# Mutating a nanobody against UPF0145 protein Ping_0381

The target was UPF0145 protein Ping_0381 from Psychromonas ingrahamii.

Target sequence: MIYSTTETIPGKEITEIVGVVTGNVVQAKHIGRDIMAGLKSIVGGEIRGYTEMLTEARDLAIQRLVASANEKGADAVVGIRFTTSAIMDGSSEIMAFGTAVKLKK

Starting nanobody, numbered sequentially along the chain: QVQLQESGGGLVQPGGSLRLSCAASGSTSGIFVMGWYRQAPGKQRELVAAIYKSGSTRYADSVKGRFTISRDNAKNTVYLQMNSLKPEDTAVYYCTANSLRDNKQYWGQGTQVTVSS

Computed backbone of the complex, before any changes:
Amino acid sequence: MIYSTTETIPGKEITEIVGVVTGNVVQAKHIGRDIMAGLKSIVGGEIRGYTEMLTEARDLAIQRLVASANEKGADAVVGIRFTTSAIMDGSSEIMAFGTAVKLKK
Amino acid sequence: QVQLQESGGGLVQPGGSLRLSCAASGSTSGIFVMGWYRQAPGKQRELVAAIYKSGSTRYADSVKGRFTISRDNAKNTVYLQMNSLKPEDTAVYYCTANSLRDNKQYWGQGTQVTVSS
């Protein structure tokens, strides 16, 4: 499935808006902490670990967004954006959202 | 749910080599890091090595230059190549995986590595 942050797809014509689709990931406060903290003697090691975790979180959010679009019979998703929020227990959410569309055959 | 299966442990002489394998199965989408811990009798479990999905690696100081962690994404398998083994490397080695799908760390059952002097 084609997905993009742009409103259009080069070489394709959008014929129908199917709807808004989302995919989210909640990152628990403690996830991966022992691996990231277990090498405390390495400057920047914990920060690099969070970067890797956040990359996977974005990928998983996109996978879930695409799965939602597929379930709705869409051909593509356009206008994809991310948003994040803090949860009161120290966890966080990353959500991908976009417009599921159909393309001219 | 993720299942982890270790293999490749055994008895080896000091200075020898072993290669541990860890195959992941089940709901493996969302795993962002896999690693190896070890626990010797009467000691606390310690992180040995970790590999992120990007291929970036981390090592405990005690194994740097001797151990190499690697990943085969097509097989969902992580390897630990252990060279120049010492008696202090004797331990049960556990594979782990951390998943964002359910915010859990998964553990294998462990494989024994014994380095005899």

All structures and binding effects here were inferred by computation, not observed in experiments.

## 1. Ser54Ala

The binder's Ser54, in CDR2, hydrogen-bonded to the target's Glu52. Binding was evaluated for Ser54Ala, which was predicted to neither help nor hurt. Alanine only grazed Glu52, so the hydrogen bond seemed dispensable. The starting design remained the incumbent.

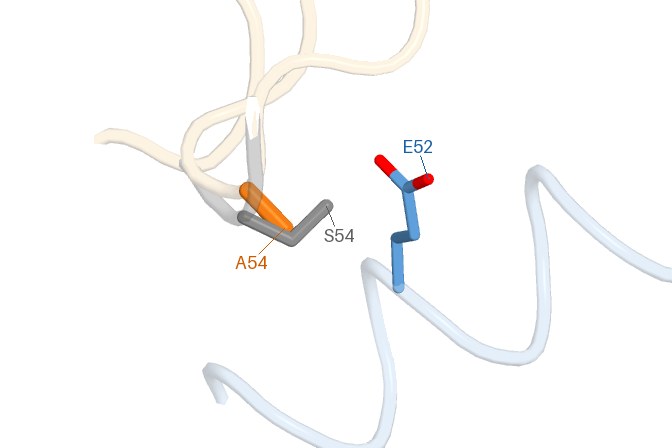
Ser54Ala beside the target's Glu52, with the old side chain gray, the new one orange and target residues blue. Throughout, dashed lines are the polar contacts of just the one model drawn; the text follows the consensus of the predictions, so the two can differ.

## 2. Tyr52Trp/Leu100Ser/Asn103Ile

Tyr52 in CDR2 lay against the target's Gly49 and Glu52. In CDR3, Leu100 nestled among target residues Gln27, Ile31, Met53, Glu56 and Ala57, while Asn103 hydrogen-bonded to the backbone of Val26 and Ala28.

This variant was predicted to be far less able to bind, and it could not be placed reliably. Serine offers little hydrophobic surface and isoleucine's side chain cannot hydrogen-bond, so either might have contributed.

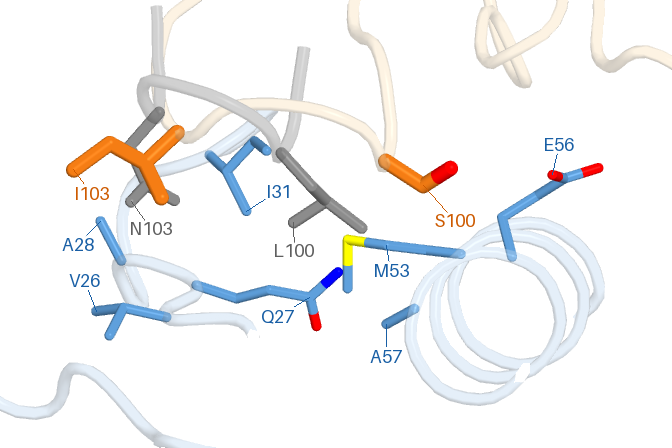
Leu100Ser and Asn103Ile near the target's Val26, Ala28, Ile31 and Met53.

## 3. Tyr52Phe/Arg101Tyr

Tyr52 touched the target's Gly49 and Glu52, and CDR3's Arg101 sat near the like-charged target Arg64. The prediction for this pair was favorable, making it the incumbent.

Phe52 added contacts with the target's Met36 and Leu39. Tyr101 rested against target Leu60 and Arg64, with a backbone hydrogen bond to the latter, and the binder's Ala50 reached target Ile35. A less polar ring on a greasy patch and relief of charge repulsion were both plausible reasons.

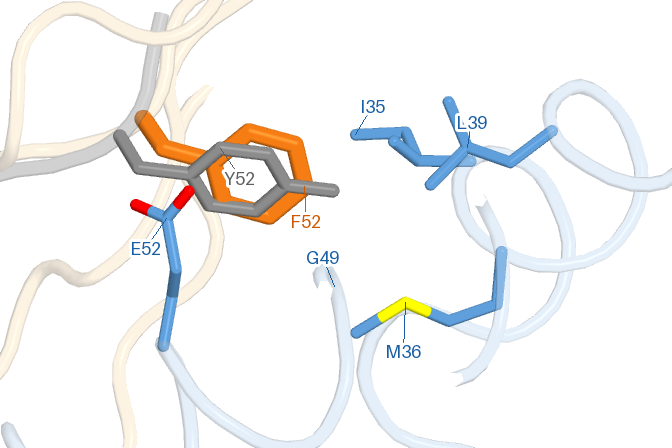
Tyr52Phe with the target's Ile35, Met36, Leu39, Gly49 and Glu52.

## 4. Gly30Val/Ala50Val/Tyr101His

Gly30 in CDR1 made a backbone hydrogen bond to the target's Glu56, Ala50 in CDR2 touched target Ile35, and Tyr101 met target Leu60 and Arg64. Applied to the incumbent, these mutations disfavored predicted binding.

Val30 lost the Glu56 bond and only brushed Leu60, Val50 met Leu39 instead of Ile35, and His101 kept just a hydrogen bond to Arg64. The binder's Ser29 also let go of target Gln63, suggesting that valine disturbed CDR1.

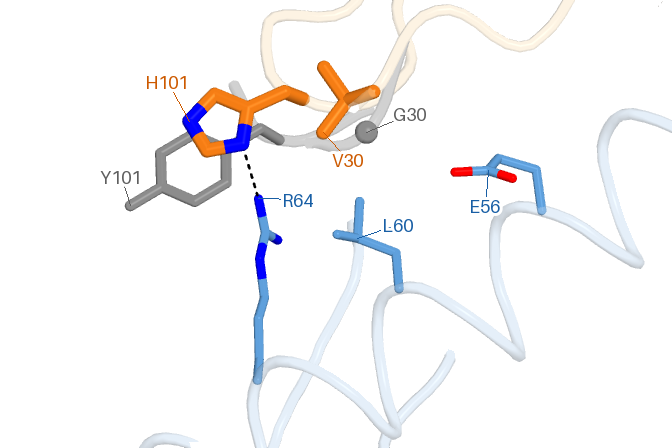
Tyr101His and Gly30Val with the target's Glu56, Leu60 and Arg64.

## 5. Ser29Gly/Leu100Asn/Tyr101Phe

Ser29 hydrogen-bonded to the target's Gln63, Leu100 sat by target Met53 and Ala57, and Tyr101 by target Leu60 and Arg64. With these mutations, predicted binding suffered badly, and no trustworthy complex emerged. A polar amide at the largely hydrophobic site of Leu100 was a reasonable suspect, though not an isolated one.

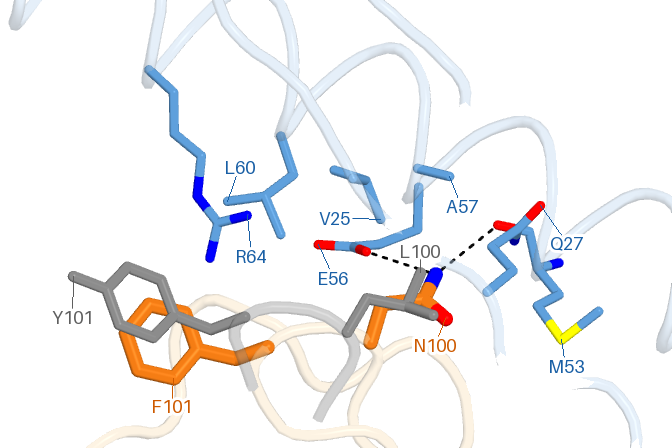
Leu100Asn and Tyr101Phe near the target's Met53, Ala57, Leu60 and Arg64.

## 6. Lys53Arg/Tyr101Arg/Asn103Gln

Lys53 in CDR2 formed a salt bridge with the target's Glu56, Tyr101 leaned on target Leu60 and Arg64, and Asn103 held the target backbone. Evaluated together, the mutations made little difference to predicted binding, and the incumbent stayed.

The binder shifted. Arg53 bridged both Glu56 and Asp59 of the target, and Gln103 kept the backbone bonds. Arg101 hydrogen-bonded to target Gln63 but again faced Arg64, so gains and losses may have cancelled.

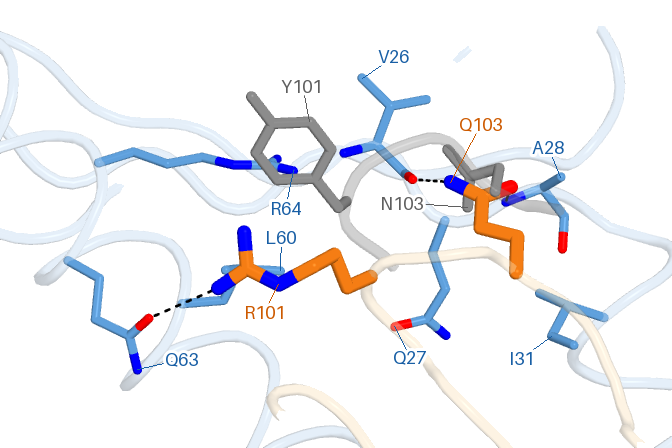
Asn103Gln and Tyr101Arg with the target's Val26, Ala28, Gln63 and Arg64.

## 7. Ser56Glu/Arg58Ile

In CDR2, Ser56 hydrogen-bonded to the target's Glu52, while Arg58 touched target Leu39 near the like-charged Arg48. The variant was expected to bind far less well, and its placement was uncertain. Glu56 may have repelled the target's Glu52, and branched isoleucine may have fitted poorly against Leu39.

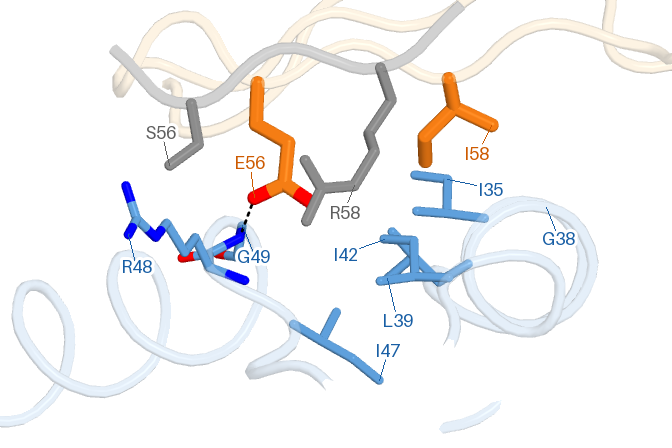
Arg58Ile and Ser56Glu near the target's Leu39, Ile42 and Arg48.

## 8. Ser29Ile/Arg58Gly/Ser99Leu

Ser29 bonded to the target's Gln63, Arg58 lay on target Leu39, and CDR3's Ser99 skimmed target Ile31. The computed verdict was strongly unfavorable, with no dependable binding geometry. Glycine left no side chain to cover Leu39, but the cause could not be narrowed to one mutation.

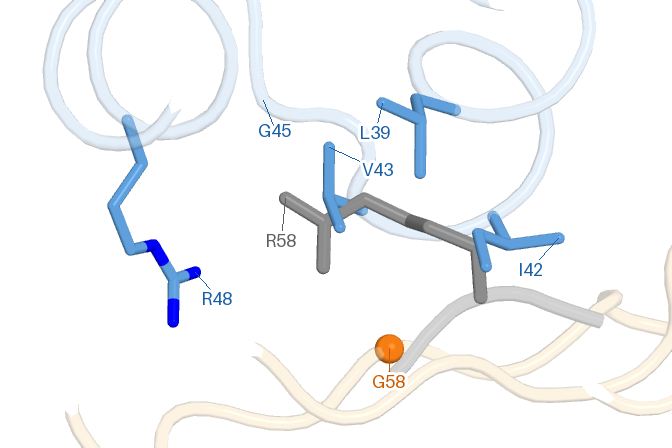
Arg58Gly near the target's Leu39, Ile42 and Arg48.

## 9. Ser54Arg/Asn98Pro/Leu100Ile

Ser54 bonded to the target's Glu52, CDR3's Asn98 touched target Ile31, and Leu100 occupied its site by target Met53 and Ala57. Applied to the incumbent, this set was roughly neutral for predicted binding and was not kept.

Arg54 made a backbone hydrogen bond to Glu52, and Pro98 contacted the target's Ile31, Gly32 and Ile35. Ile100 traded Met53 for target Val25 and Ile31, suggesting that a similarly sized aliphatic residue could stand in for leucine.

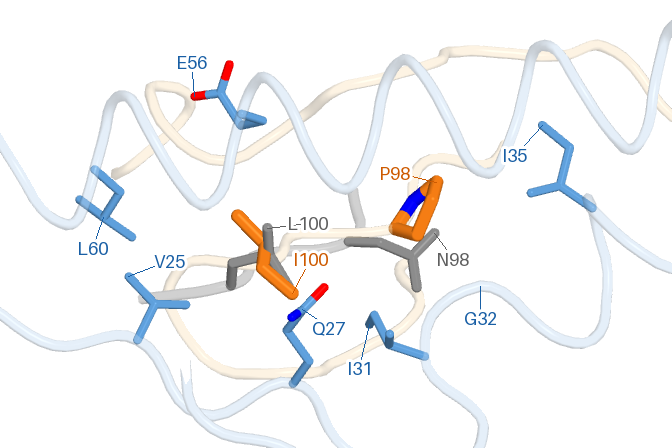
Leu100Ile and Asn98Pro with the target's Val25, Ile31, Gly32 and Ile35.

## 10. Lys104Ile

Lys104 in CDR3 made only glancing contact with the target's Ile31. As for this mutation, predicted binding was essentially unaffected, and lysine stayed. Isoleucine was just as peripheral, so its hydrophobic surface probably had little to bury against.

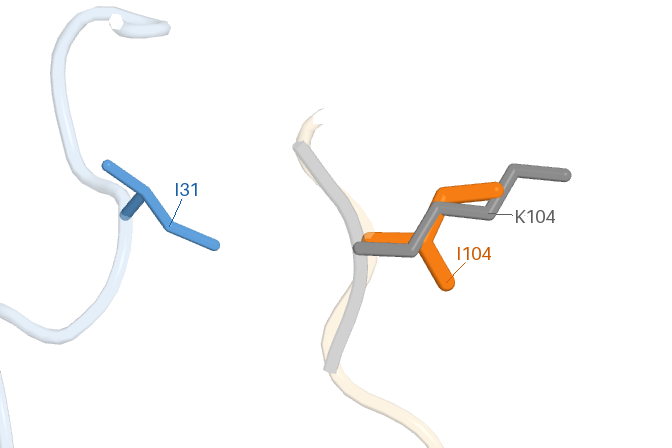
Lys104Ile beside the target's Ile31.

## 11. Gly30Arg/Phe32Val/Phe52Tyr

Gly30 bonded to the target's Glu56, Phe32 in CDR1 covered target Ile31, Met53 and Glu56, and Phe52 reached target Met36 and Leu39. On evaluation, the combination severely hurt predicted binding and yielded no credible complex. Crowding at position 30, a smaller side chain at 32 and the restored hydroxyl at 52 were all possible causes.

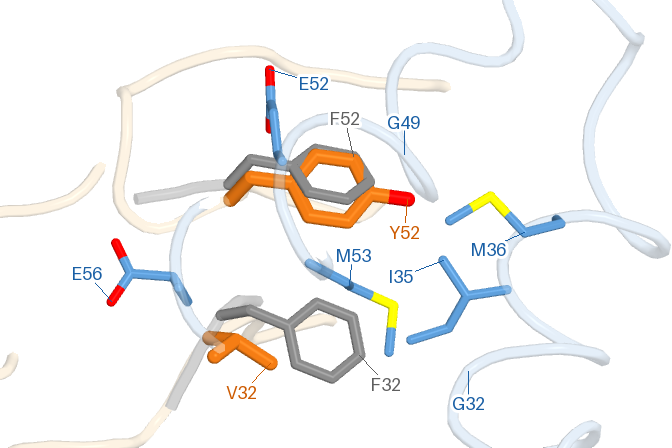
Phe52Tyr and Phe32Val near the target's Ile35, Met36, Glu52 and Met53.

## 12. Gly30Tyr/Asn98Gln/Leu100Tyr

Gly30 held the target's Glu56, Asn98 touched target Ile31, and Leu100 adjoined target Met53 and Ala57. The variant was predicted to leave the binder much less able to bind, with its orientation unresolved. Every replacement was larger, so overcrowding was plausible.

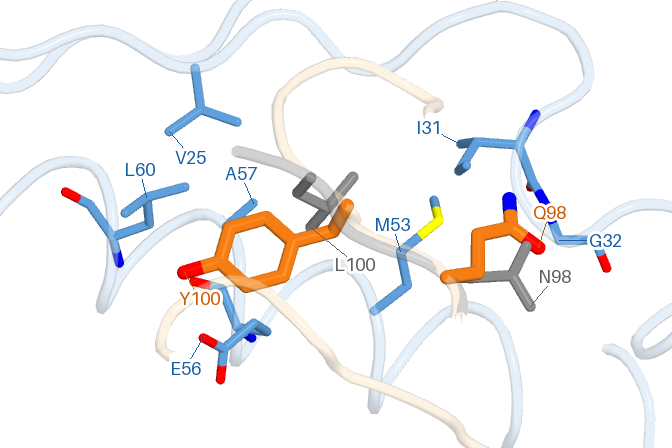
Leu100Tyr and Asn98Gln, overlaid on the incumbent's pose, near the target's Ile31, Met53 and Ala57.

## 13. Asn98Asp

Asn98 rested against the target's Ile31. The prediction for Asn98Asp was favorable, and it became the incumbent.

Aspartate kept that contact and added a hydrogen bond to the backbone of target Gly32, while the binder's Asn103 gained a backbone bond to target His30. A carboxylate is a good acceptor for a backbone NH, and it probably helped anchor CDR3 without adding bulk.

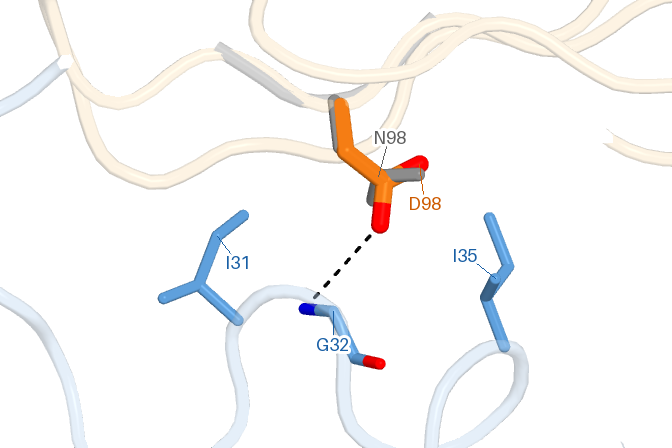
Asn98Asp with the target's Ile31, Gly32 and Ile35.

## 14. Phe32Thr/Arg58Ser

Phe32 covered the target's Ile31, Met53 and Glu56, and Arg58 touched target Leu39. Applied to the incumbent, the pair strongly disfavored predicted binding, leaving no convincing pose. Both replacements were small and polar, and likely left hydrophobic target surface uncovered.

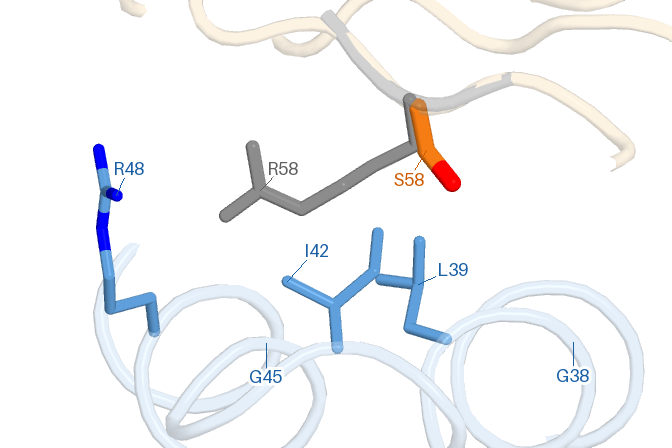
Arg58Ser, overlaid on the incumbent's pose, near the target's Gly38, Leu39 and Arg48.

## 15. Arg58Ile/Leu100Ala/Asn103Met

Arg58 met the target's Leu39, Leu100 sat by target Met53 and Ala57, and Asn103 bonded to the backbone of target Val26 and Ala28. Here predicted binding suffered heavily, and the complex could not be modelled with confidence. Alanine probably underfilled the leucine site and methionine lacked the hydrogen-bonding amide, though Ile58 may also have contributed.

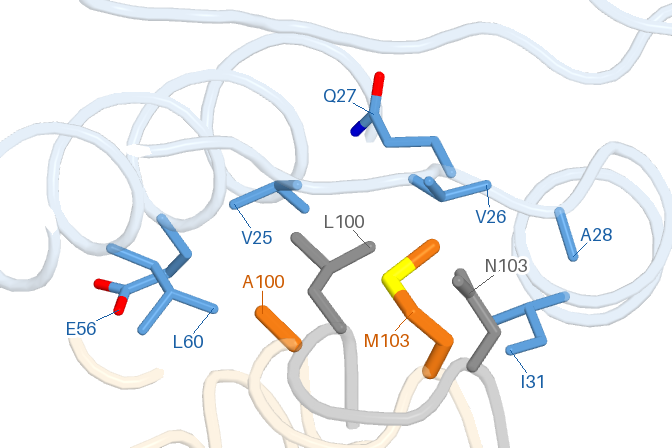
Asn103Met and Leu100Ala near the target's Val26, Gln27, Ala28 and Ile31.

## 16. Gly30Tyr

Gly30 made its backbone hydrogen bond to the target's Glu56. Evaluated alone, Gly30Tyr greatly hurt predicted binding.

The ring touched target Glu56, Leu60 and Gln63, but the backbone bond vanished. The binder's Ser29, Leu100 and Tyr101 also lost their contacts with target Gln63, Gln27 and Leu60, respectively. As with valine and arginine here, the likeliest explanation was too little room for a bulky side chain.

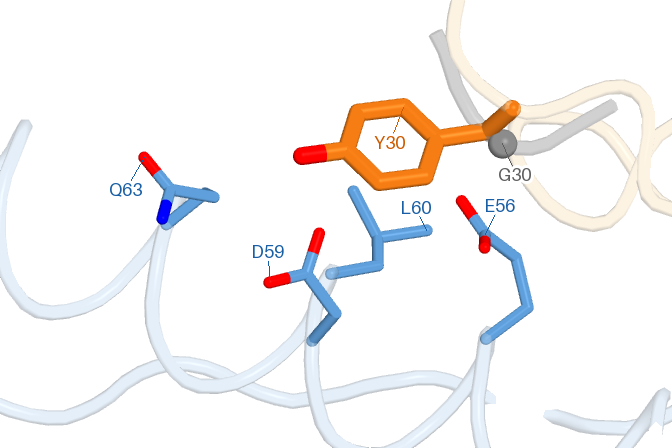
Gly30Tyr with the target's Glu56, Asp59, Leu60 and Gln63.

## 17. Ser56Trp/Arg58Met/Tyr101Glu

Ser56 bonded to the target's Glu52, Arg58 touched target Leu39, and Tyr101 lay against target Leu60 and Arg64. This variant was predicted to be better able to bind and took over as the incumbent.

Trp56 spread across the target's Leu39, Gly45, Arg48 and Glu52, and Met58 contacted Gly38 and Leu39. Glu101 kept only the backbone bond to Arg64, with no salt bridge seen. Broader coverage around Leu39 was a plausible reason, although no mutation was isolated.

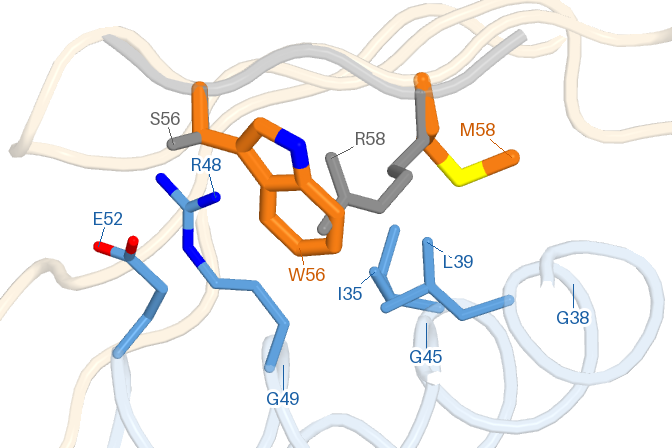
Arg58Met and Ser56Trp with the target's Gly38, Leu39, Gly45, Arg48 and Glu52.

## 18. Phe52Tyr/Trp56Ser

Phe52 touched the target's Ile35, Leu39, Gly49 and Glu52, and Trp56 spanned target Leu39, Gly45, Arg48 and Glu52. The computed effect of reverting both was strongly unfavorable.

Tyr52 lost Ile35, and Ser56 offered only a hydrogen bond to Glu52. This suggested that at least one of the two aromatic residues mattered greatly.

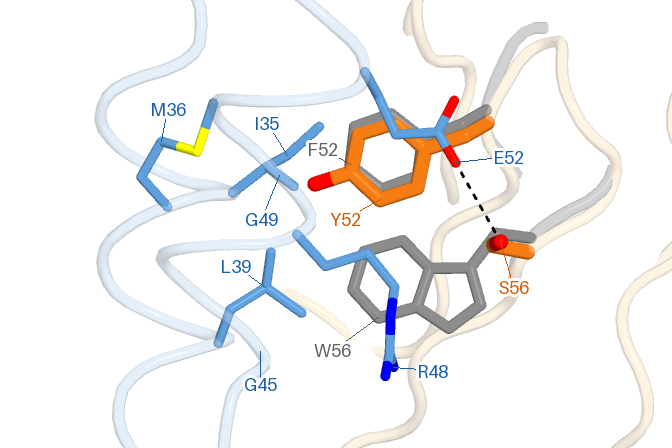
Phe52Tyr and Trp56Ser with the target's Ile35, Leu39, Arg48 and Glu52.

## The best design and what the target wants

Variant 17 was the best overall. It carried Tyr52Phe/Ser56Trp/Arg58Met/Asn98Asp/Arg101Glu relative to the start and was predicted to bind far better, with a confidently modelled interface.

Final sequence: QVQLQESGGGLVQPGGSLRLSCAASGSTSGIFVMGWYRQAPGKQRELVAAIFKSGWTMYADSVKGRFTISRDNAKNTVYLQMNSLKPEDTAVYYCTADSLEDNKQYWGQGTQVTVSS

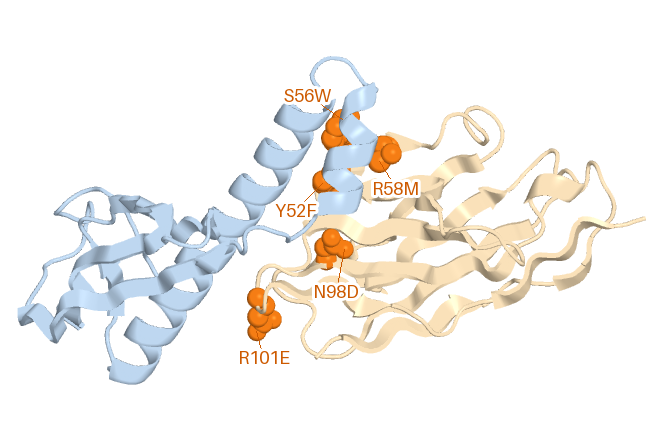
The final complex, with the target pale blue, the binder pale orange and side chains that differ from the start as orange spheres.

The predictions favored hydrophobic coverage of the target's helical surface around Ile35 and Leu39, supplied by the binder's Phe52, Trp56 and Met58. Around target Met53, they favored aromatic Phe32 and a medium aliphatic side chain, leucine or isoleucine, at binder position 100.

The preferred polar anchors were Asp98 for the target's Gly32 backbone, an amide at 103 for the Val26 and Ala28 backbone, and Gly30 and a basic residue at 53 for target Glu56. Binder positions 54 and 104 looked tolerant, and 101 accepted varied chemistry.

The clearest thing to avoid was bulk at binder position 30. The predictions also argued against shrinking Phe32, putting small, polar or aromatic residues at 100, and using short or branched residues at 58, although those mutations were only ever tried alongside others.